Designing a nanobody against an acylphosphatase

The target is an acylphosphatase from Alphaproteobacteria.

Target sequence: MSVRVIVRGHVQGVGFRAWTAATARSYQLSGWVRNRSDGTVEAIFHGDKDDVSAMLEACEDGPLAARVQAIDTETIDSGQIEPGFRQKPTLMTA

Starting nanobody, numbered sequentially like the target: EVQLQASGGGFVQPGGSLRLSCAASGAIVGPSSVGWFRQAPGKEREFVSAIEDFDGIEHYYADSVKGRFTISRDNSKNTVYLQMNSLRAEDTATYYCAWQVIDDTIPFIIYWGQGTQVTVSS

Folding the sequences together gives this model.
Amino acid sequence: MSVRVIVRGHVQGVGFRAWTAATARSYQLSGWVRNRSDGTVEAIFHGDKDDVSAMLEACEDGPLAARVQAIDTETIDSGQIEPGFRQKPTLMTA
Amino acid sequence: EVQLQASGGGFVQPGGSLRLSCAASGAIVGPSSVGWFRQAPGKEREFVSAIEDFDGIEHYYADSVKGRFTISRDNSKNTVYLQMNSLRAEDTATYYCAWQVIDDTIPFIIYWGQGTQVTVSS
Repeated sequence: MSVRVIVRGHVQGVGFRAWTAATARSYQLSGWVRNRSDGTVEAIFHGDKDDVSAMLEACEDGPLAARVQAIDTETIDSGQIEPGFRQKPTLMTA
Repeated sequence: EVQLQASGGGFVQPGGSLRLSCAASGAIVGPSSVGWFRQAPGKEREFVSAIEDFDGIEHYYADSVKGRFTISRDNSKNTVYLQMNSLRAEDTATYYCAWQVIDDTIPFIIYWGQGTQVTVSS
């Protein structure tokens, strides 16, 4: 199962990406996480359906310093997602 | 299982200082974050400060406490401290420590301590 998420709220500058990578790895998920210049955090989670669901539940809280206000989720085609979970550079939005 | 013991609260005048401590009783292995929240009567619990160690050590503070509060950690004692200086009446609250741990058996778990009361009154 593969999902794309956009996390909104006070979610940048609070350790969200590092927390996401650590948590996703503990669920043995593949994918990535990055900041977007509009203040959101974007992630792709790929793996077992139950583990993806658990990861999405965890994202409602995030790291201690974050305040998540909304999460937009979209099921996507699995495509070629490399094993492992990585942090990516900030996406500059126009 | 981790048990947290918070201490150091008390009654203090405006402008005074207090140091809160939170000791963990148990091995904490792997990526973690530890910090403080507070709750005043009739208000929602709010974030105060945290030390995060998910990808290197980072310190975070709520805007309302920046420059006045300092969080620190002594790993040899499994203890986190909150040094609170220049205390104000609005800092009056019950302060709770929290320890966020990631492991592969219970991957998203937050341990909460008992609260310790801080009262700032002239």

All structures and outcomes here are computational predictions, with no binding measurements behind them.

Candidate 1 is I57V/F108H. The binder's Ile57, in CDR2, has no lasting contact with the target, while Phe108, in CDR3, lies against the target's Trp19, Ala58 and Asp61. The pair is predicted to stabilize the complex greatly and becomes the current lead. His108 keeps those neighbors and adds a hydrogen bond to Asp61, and the binder's Phe54 and Pro107 gain contact with target Ala22 and Ser26, respectively. A polar ring plausibly suits this partly acidic site, although Val57, still out of contact, could also contribute.

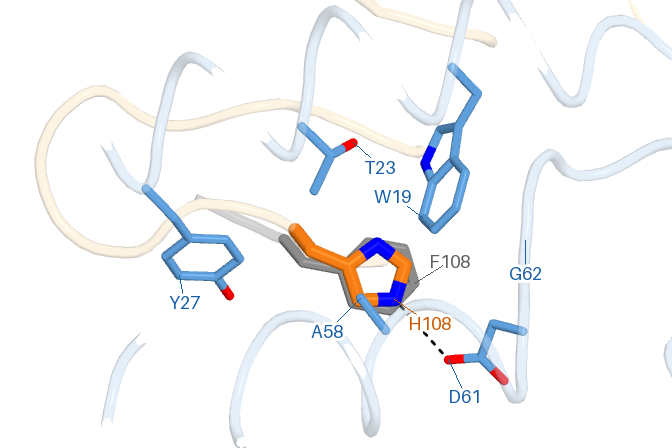
F108H near target Trp19, Ala58 and Asp61, with the old side chain gray, the new one orange and target residues blue. The close-ups each come from a single predicted structure, whose polar contacts are dashed; only those that persist from model to model count as bonds in the text.

Candidate 2 is Q100V. Gln100, in CDR3, hydrogen-bonds to the target's backbone at Gly62 and Leu64 and rests against Pro63 and Leu64. The variant is predicted to bind far worse and is dropped. It has no reliable modelled position on the target. Valine is shorter and lacks glutamine's amide, so it probably cannot anchor this target loop.

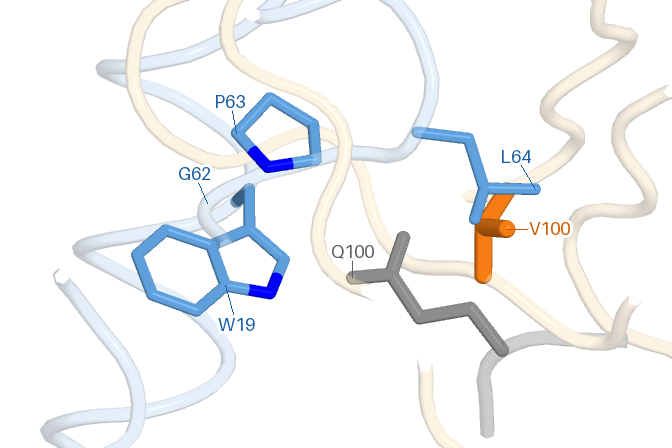
Q100V laid onto the current lead's pose, beside target Gly62, Pro63 and Leu64.

Candidate 3 is S33A/E52D/H108N. Ser33, in CDR1, touches target Leu64. Glu52, in CDR2, grazes target Val14, Gly15 and Pro63 through Ala65, and His108 holds Trp19, Ala58 and Asp61. This variant is predicted to be about as effective a binder as the current lead, which stays. Ala33 still meets Leu64, Asp52 falls out of contact, and Asn108 retains only Ala58. Small gains elsewhere, such as binder Asp55 reaching target Ala18, may offset the losses.

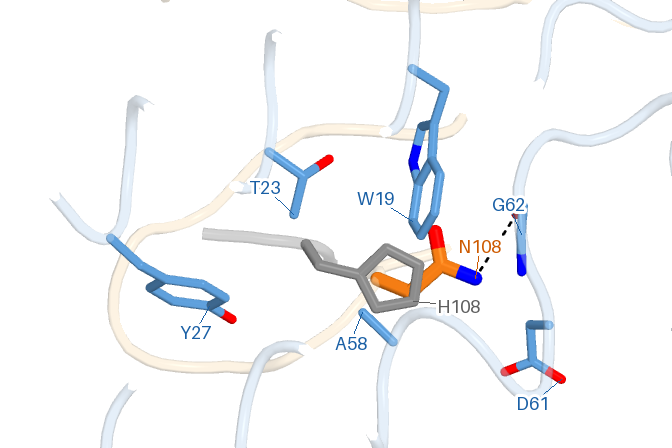
H108N beside target Trp19, Ala58 and Asp61.

Candidate 4 is A50S. Ala50, in CDR2, just brushes target Leu64. With this replacement, predicted binding is essentially unchanged, and the current lead stays. Ser50 sits more fully against Leu64, but its hydroxyl finds no hydrogen-bonding partner on the target, which may be why it brings no benefit.

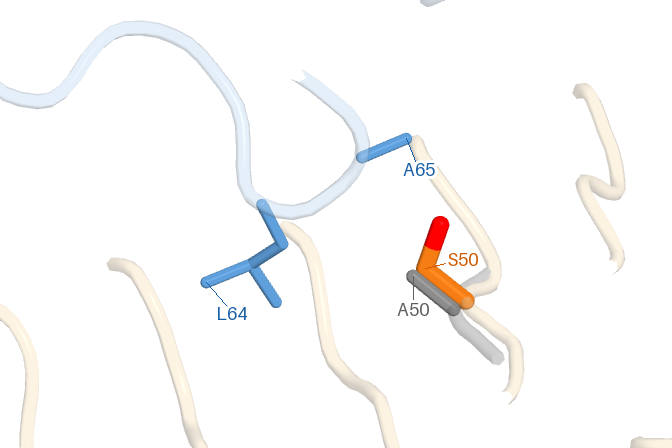
A50S beside target Leu64 and Ala65.

Candidate 5 is E52V. The binder's Glu52 lightly touches target Val14, Gly15, Pro63, Leu64 and Ala65. The change seems to hurt predicted binding and is not kept. Val52 makes no lasting contact, and binder Pro31 and Pro107 lose target Ala22 and Ser26. Valine may be too short to turn its hydrophobicity into useful packing here.

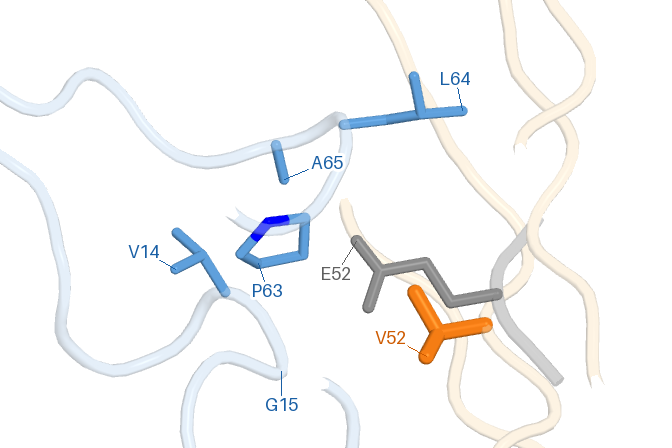
E52V facing target Val14, Gly15 and Pro63 through Ala65.

Candidate 6 is A50G, which removes the binder methyl group that skims target Leu64. It is predicted to destabilize the complex and is dropped. Gly50 loses the contact. Since serine is tolerated, a small side chain probably helps to fill the space beside Leu64 or to steady the binder's own strand.

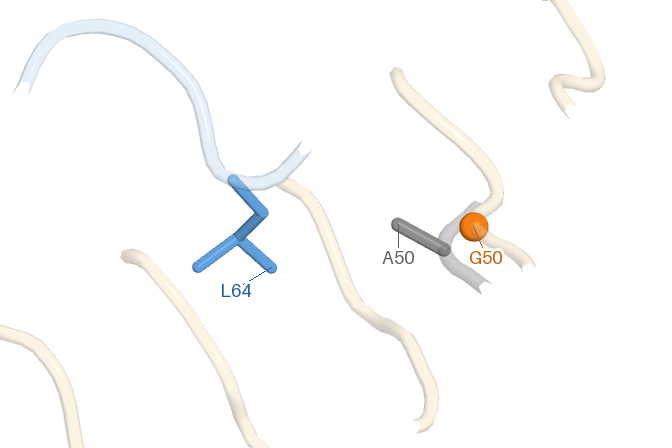
A50G next to target Leu64.

Candidate 7 is I102W/H108R, both in CDR3. Ile102 rests on the target helix at Ala22 and Thr23, while His108 lies against Trp19 and Ala58 and hydrogen-bonds to Asp61. The variant is predicted to bind far worse and is discarded. Trp102 extends to target Ser26, and Arg108 forms a salt bridge with Asp61 but gives up the ring's packing. Binder Gln100 also loses Pro63 and its hydrogen bond to Leu64. The larger side chains may displace CDR3, though neither can be blamed alone.

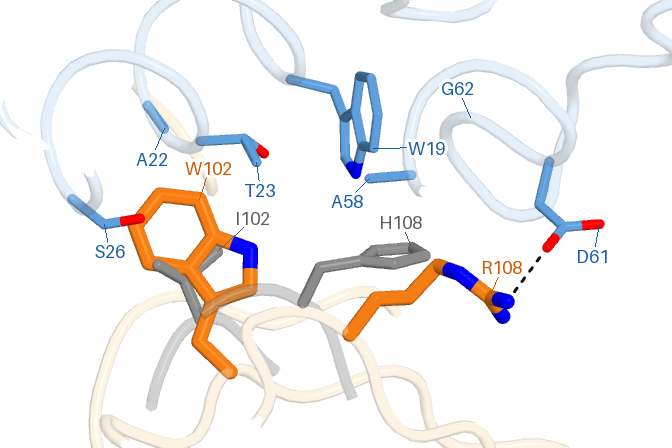
I102W and H108R near target Trp19, Ala22, Thr23, Ser26 and Asp61.

Candidate 8 is I110H. Ile110, in CDR3, lies against target Asp61 and Leu64. The variant is expected to be a weaker binder than the current lead and is not kept. His110 only grazes those residues. Although histidine hydrogen-bonds to Asp61 from position 108, this site also borders Leu64, which an aliphatic side chain probably fits better.

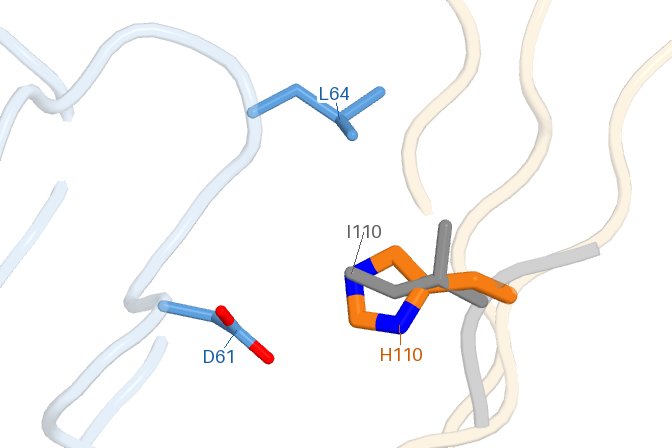
I110H beside target Asp61 and Leu64.

Candidate 9 is A50F/Q100L/P107L. Ala50 brushes target Leu64, Gln100 grips the loop from Gly62 to Leu64, and Pro107, in CDR3, rests on target Ser26 and Tyr27. When these replacements enter the current lead, predicted binding is greatly weakened, so they are dropped. No dependable binding arrangement emerges. Losing the amide at position 100 could be enough, as Q100V suggests, and Phe50 may also crowd Leu64.

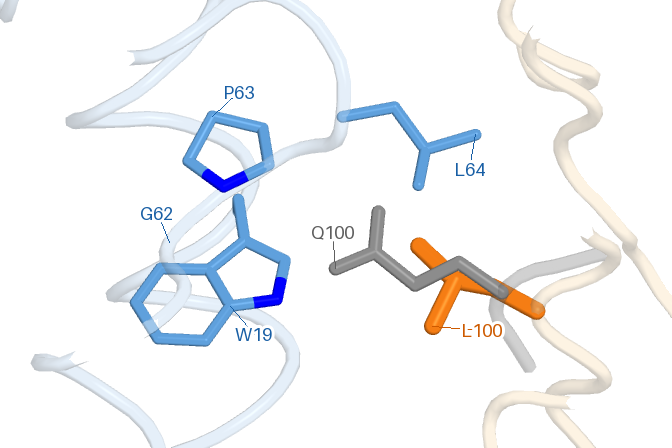
Q100L laid onto the current lead's pose, beside target Gly62, Pro63 and Leu64.

Candidate 10 is E52F/F54D/A98F. Glu52 skims the target loops around Val14 and Leu64. Phe54, in CDR2, covers target Ala18, Trp19 and Ala22, and Ala98, in CDR3, touches Leu64. The combination seems to hurt predicted binding severely and is discarded. The binder cannot be placed with any certainty. Aspartate brings a charge to a hydrophobic patch, and the new rings may overfill the space around Leu64, but these effects cannot be separated.

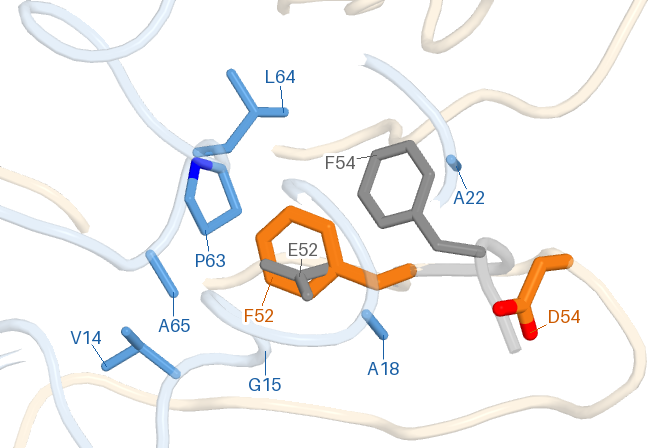
E52F and F54D laid onto the current lead's pose, near target Val14, Ala18, Ala22 and Leu64.

Candidate 11 is F54Y/I102Y/P107I. These binder positions line one target helix, with Phe54 at Ala18, Trp19 and Ala22, Ile102 at Ala22 and Thr23, and Pro107 at Ser26 and Tyr27. The set is predicted to destabilize the complex and is not kept. Tyr54 and Ile107 preserve the old contacts, while Tyr102 trades packing for a hydrogen bond to the Ala22 backbone. Binder Glu52 gains a hydrogen bond to the Ala65 backbone, but Gln100 loses its bond to Leu64. As in candidate 7, a large ring at 102 may be unsettling CDR3.

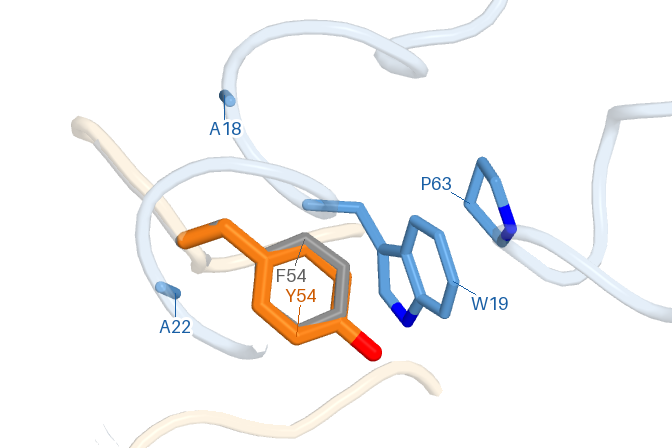
F54Y against target Ala18, Trp19 and Ala22.

Candidate 12 is P107G. The binder's Pro107 sits against target Ser26 and Tyr27. The variant is predicted to bind better and becomes the current lead. Gly107 only brushes Tyr27, but the backbone of neighboring His108 now hydrogen-bonds to that tyrosine. Glycine's flexibility probably lets CDR3 settle into a shape that proline prevents.

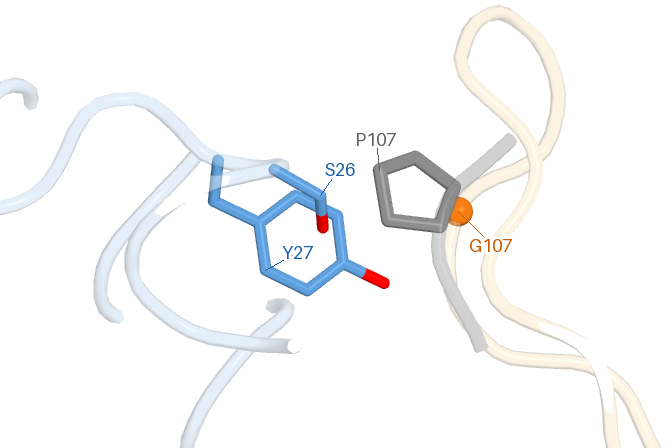
P107G beside target Ser26 and Tyr27.

Candidate 13 is E52D/D55E/G107A. Glu52 grazes the target loops around Val14 and Leu64, Asp55 in CDR2 hydrogen-bonds to target Gln87, and Gly107 brushes Tyr27. The variant is expected to be a weaker binder, so the current lead stays. Asp52 grazes only Val14 and Pro63, Glu55 keeps the Gln87 bond and reaches Ala18, and Ala107 presses on Tyr27. Binder Gln100 loses its hydrogen bond to Leu64. Reduced freedom at 107 is a possible cause, but it is not isolated.

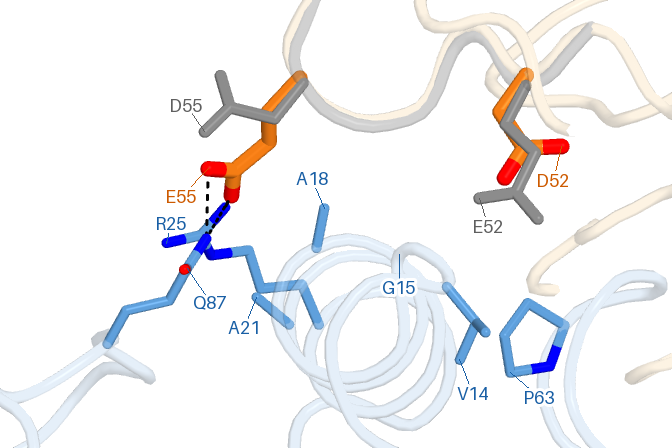
E52D and D55E near target Val14, Ala18, Pro63 and Gln87.

Candidate 14 is A50S/I109V. In the current lead, Ala50 rests against target Leu64, while Ile109, in CDR3, has no lasting target contact. These replacements leave predicted binding essentially unchanged and are not carried forward. Ser50 keeps the Leu64 contact and Val109 stays off the interface, consistent with both being conservative changes.

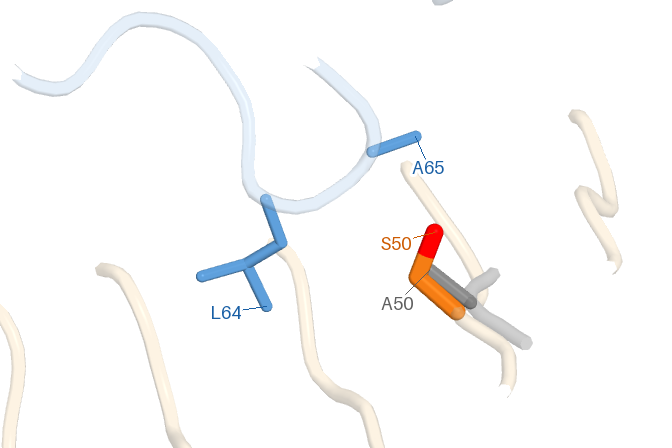
A50S next to target Leu64 and Ala65.

Candidate 15 is S33F/A50M/Q100Y. The binder's Ser33, Ala50 and Gln100 all touch target Leu64, and Gln100 also hydrogen-bonds to that loop's backbone. The changes seem to hurt predicted binding badly and are dropped. The prediction settles on no trustworthy complex. The added bulk probably closes the pocket that receives Leu64, although losing Gln100 might suffice.

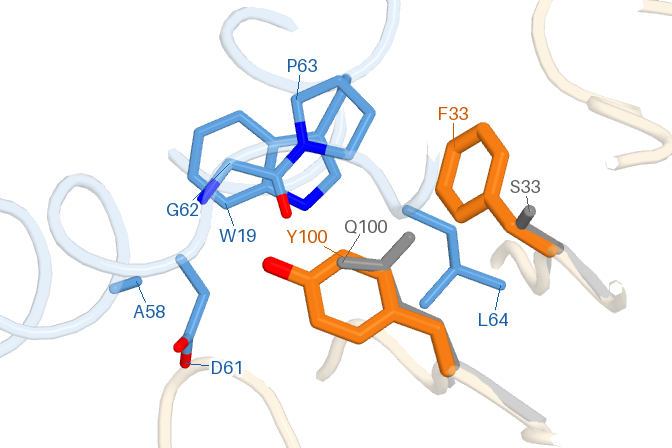
S33F and Q100Y laid onto the current lead's pose, near target Gly62, Pro63 and Leu64.

Candidate 16 is S33G/E52L/D55E. Ser33 touches target Leu64, Glu52 grazes it and the surrounding loops, and Asp55 hydrogen-bonds to target Gln87. The set is predicted to stabilize the complex and becomes the current lead. Gly33 recedes from Leu64 as Leu52 settles against it, and Glu55 adds Ala18 while keeping the Gln87 bond. Binder His108 gains contact with Thr23 and a hydrogen bond to Trp19, while Ala50 loses Leu64. Leucine may have the reach that valine lacks, with glycine making room, but the credit belongs to the set.

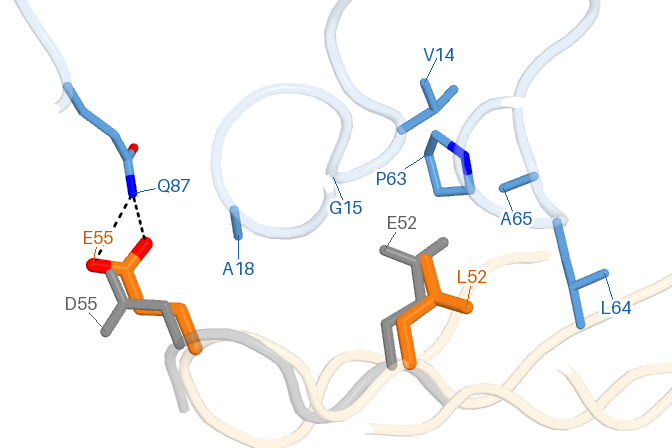
E52L and D55E near target Ala18, Leu64 and Gln87.

Candidate 17 is V34I/G107P/H108N. Val34, in CDR1, skims target Leu64, and Gly107 skims Tyr27. His108 nestles among target Trp19, Thr23, Ala58 and Asp61, hydrogen-bonding to Trp19 and, through its backbone, Tyr27. The variant is predicted to bind far worse and is discarded. Ile34 and Pro107 make only glancing contacts, and Asn108 keeps Trp19 and Ala58 as neighbors but loses the hydrogen bonds. A new salt bridge from binder Glu55 to target Arg25 does not compensate. Reversing P107G probably contributes, while asparagine's share is uncertain, since candidate 3 tolerates it.

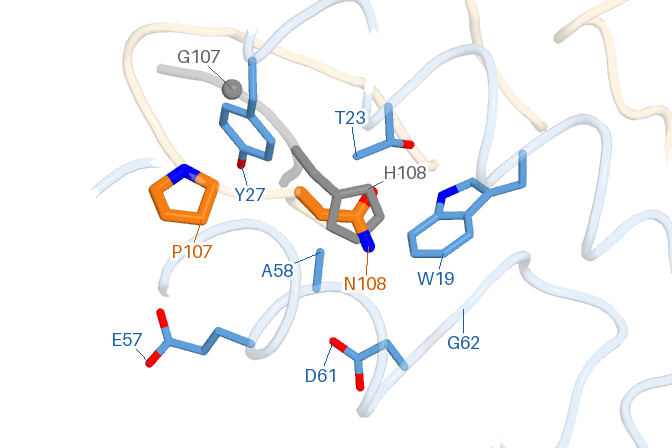
G107P and H108N near target Trp19, Tyr27, Ala58 and Asp61.

Candidate 18 is G33V/I110F. Gly33 brushes target Leu64, and Ile110 lies against Asp61 and Leu64. The variant is expected to be a far weaker binder than the current lead and is dropped. Both new side chains meet Leu64, but Phe110 loses Asp61 and binder Phe47 loses Leu64. Glu55 leaves target Ala18 and Gln87 for Arg25. Extra bulk around Leu64 probably shifts the binder.

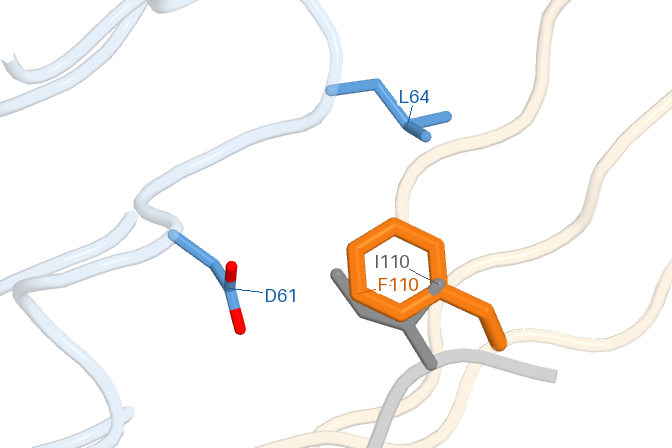
I110F beside target Asp61 and Leu64.

The best design is candidate 16, which carries S33G/E52L/D55E/I57V/P107G/F108H and is predicted to bind far better than the starting nanobody.

Final sequence: EVQLQASGGGFVQPGGSLRLSCAASGAIVGPSGVGWFRQAPGKEREFVSAILDFEGVEHYYADSVKGRFTISRDNSKNTVYLQMNSLRAEDTATYYCAWQVIDDTIGHIIYWGQGTQVTVSS

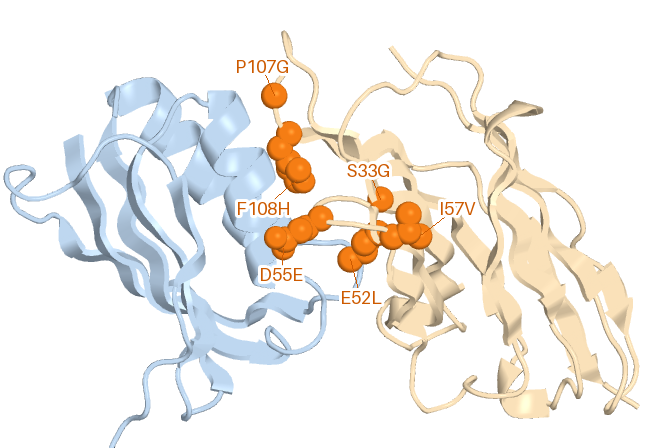
The final complex, with the target pale blue, the binder pale orange and side chains that differ from the start as orange spheres.

The predictions favor a snug, largely hydrophobic pocket for target Leu64, formed by the binder's Phe37, Phe47, Leu52, Ala98 and Ile110. They favor small residues at binder positions 33 and 50, with alanine or serine preferred to glycine at 50. Gln100 appears essential, probably because it hydrogen-bonds to the backbone of the same target loop. Framework Tyr60 adds contacts with target Val14 and Ala65 and a hydrogen bond to the Gly15 backbone, though it is never varied.

Along the target helix from Ala18 to Tyr27, the favored binder has an aromatic ring at 54, isoleucine at 102, flexible glycine at 107 and histidine at 108, which combines packing with hydrogen bonding. An acidic side chain at 55 reaches target Gln87. The predictions argue against replacing Gln100 and against short, branched valine at 52 or histidine at 110. Less certainly, because the evidence comes from combined replacements, they also disfavor extra bulk around Leu64, large rings at 102, and charge at 54 or 108.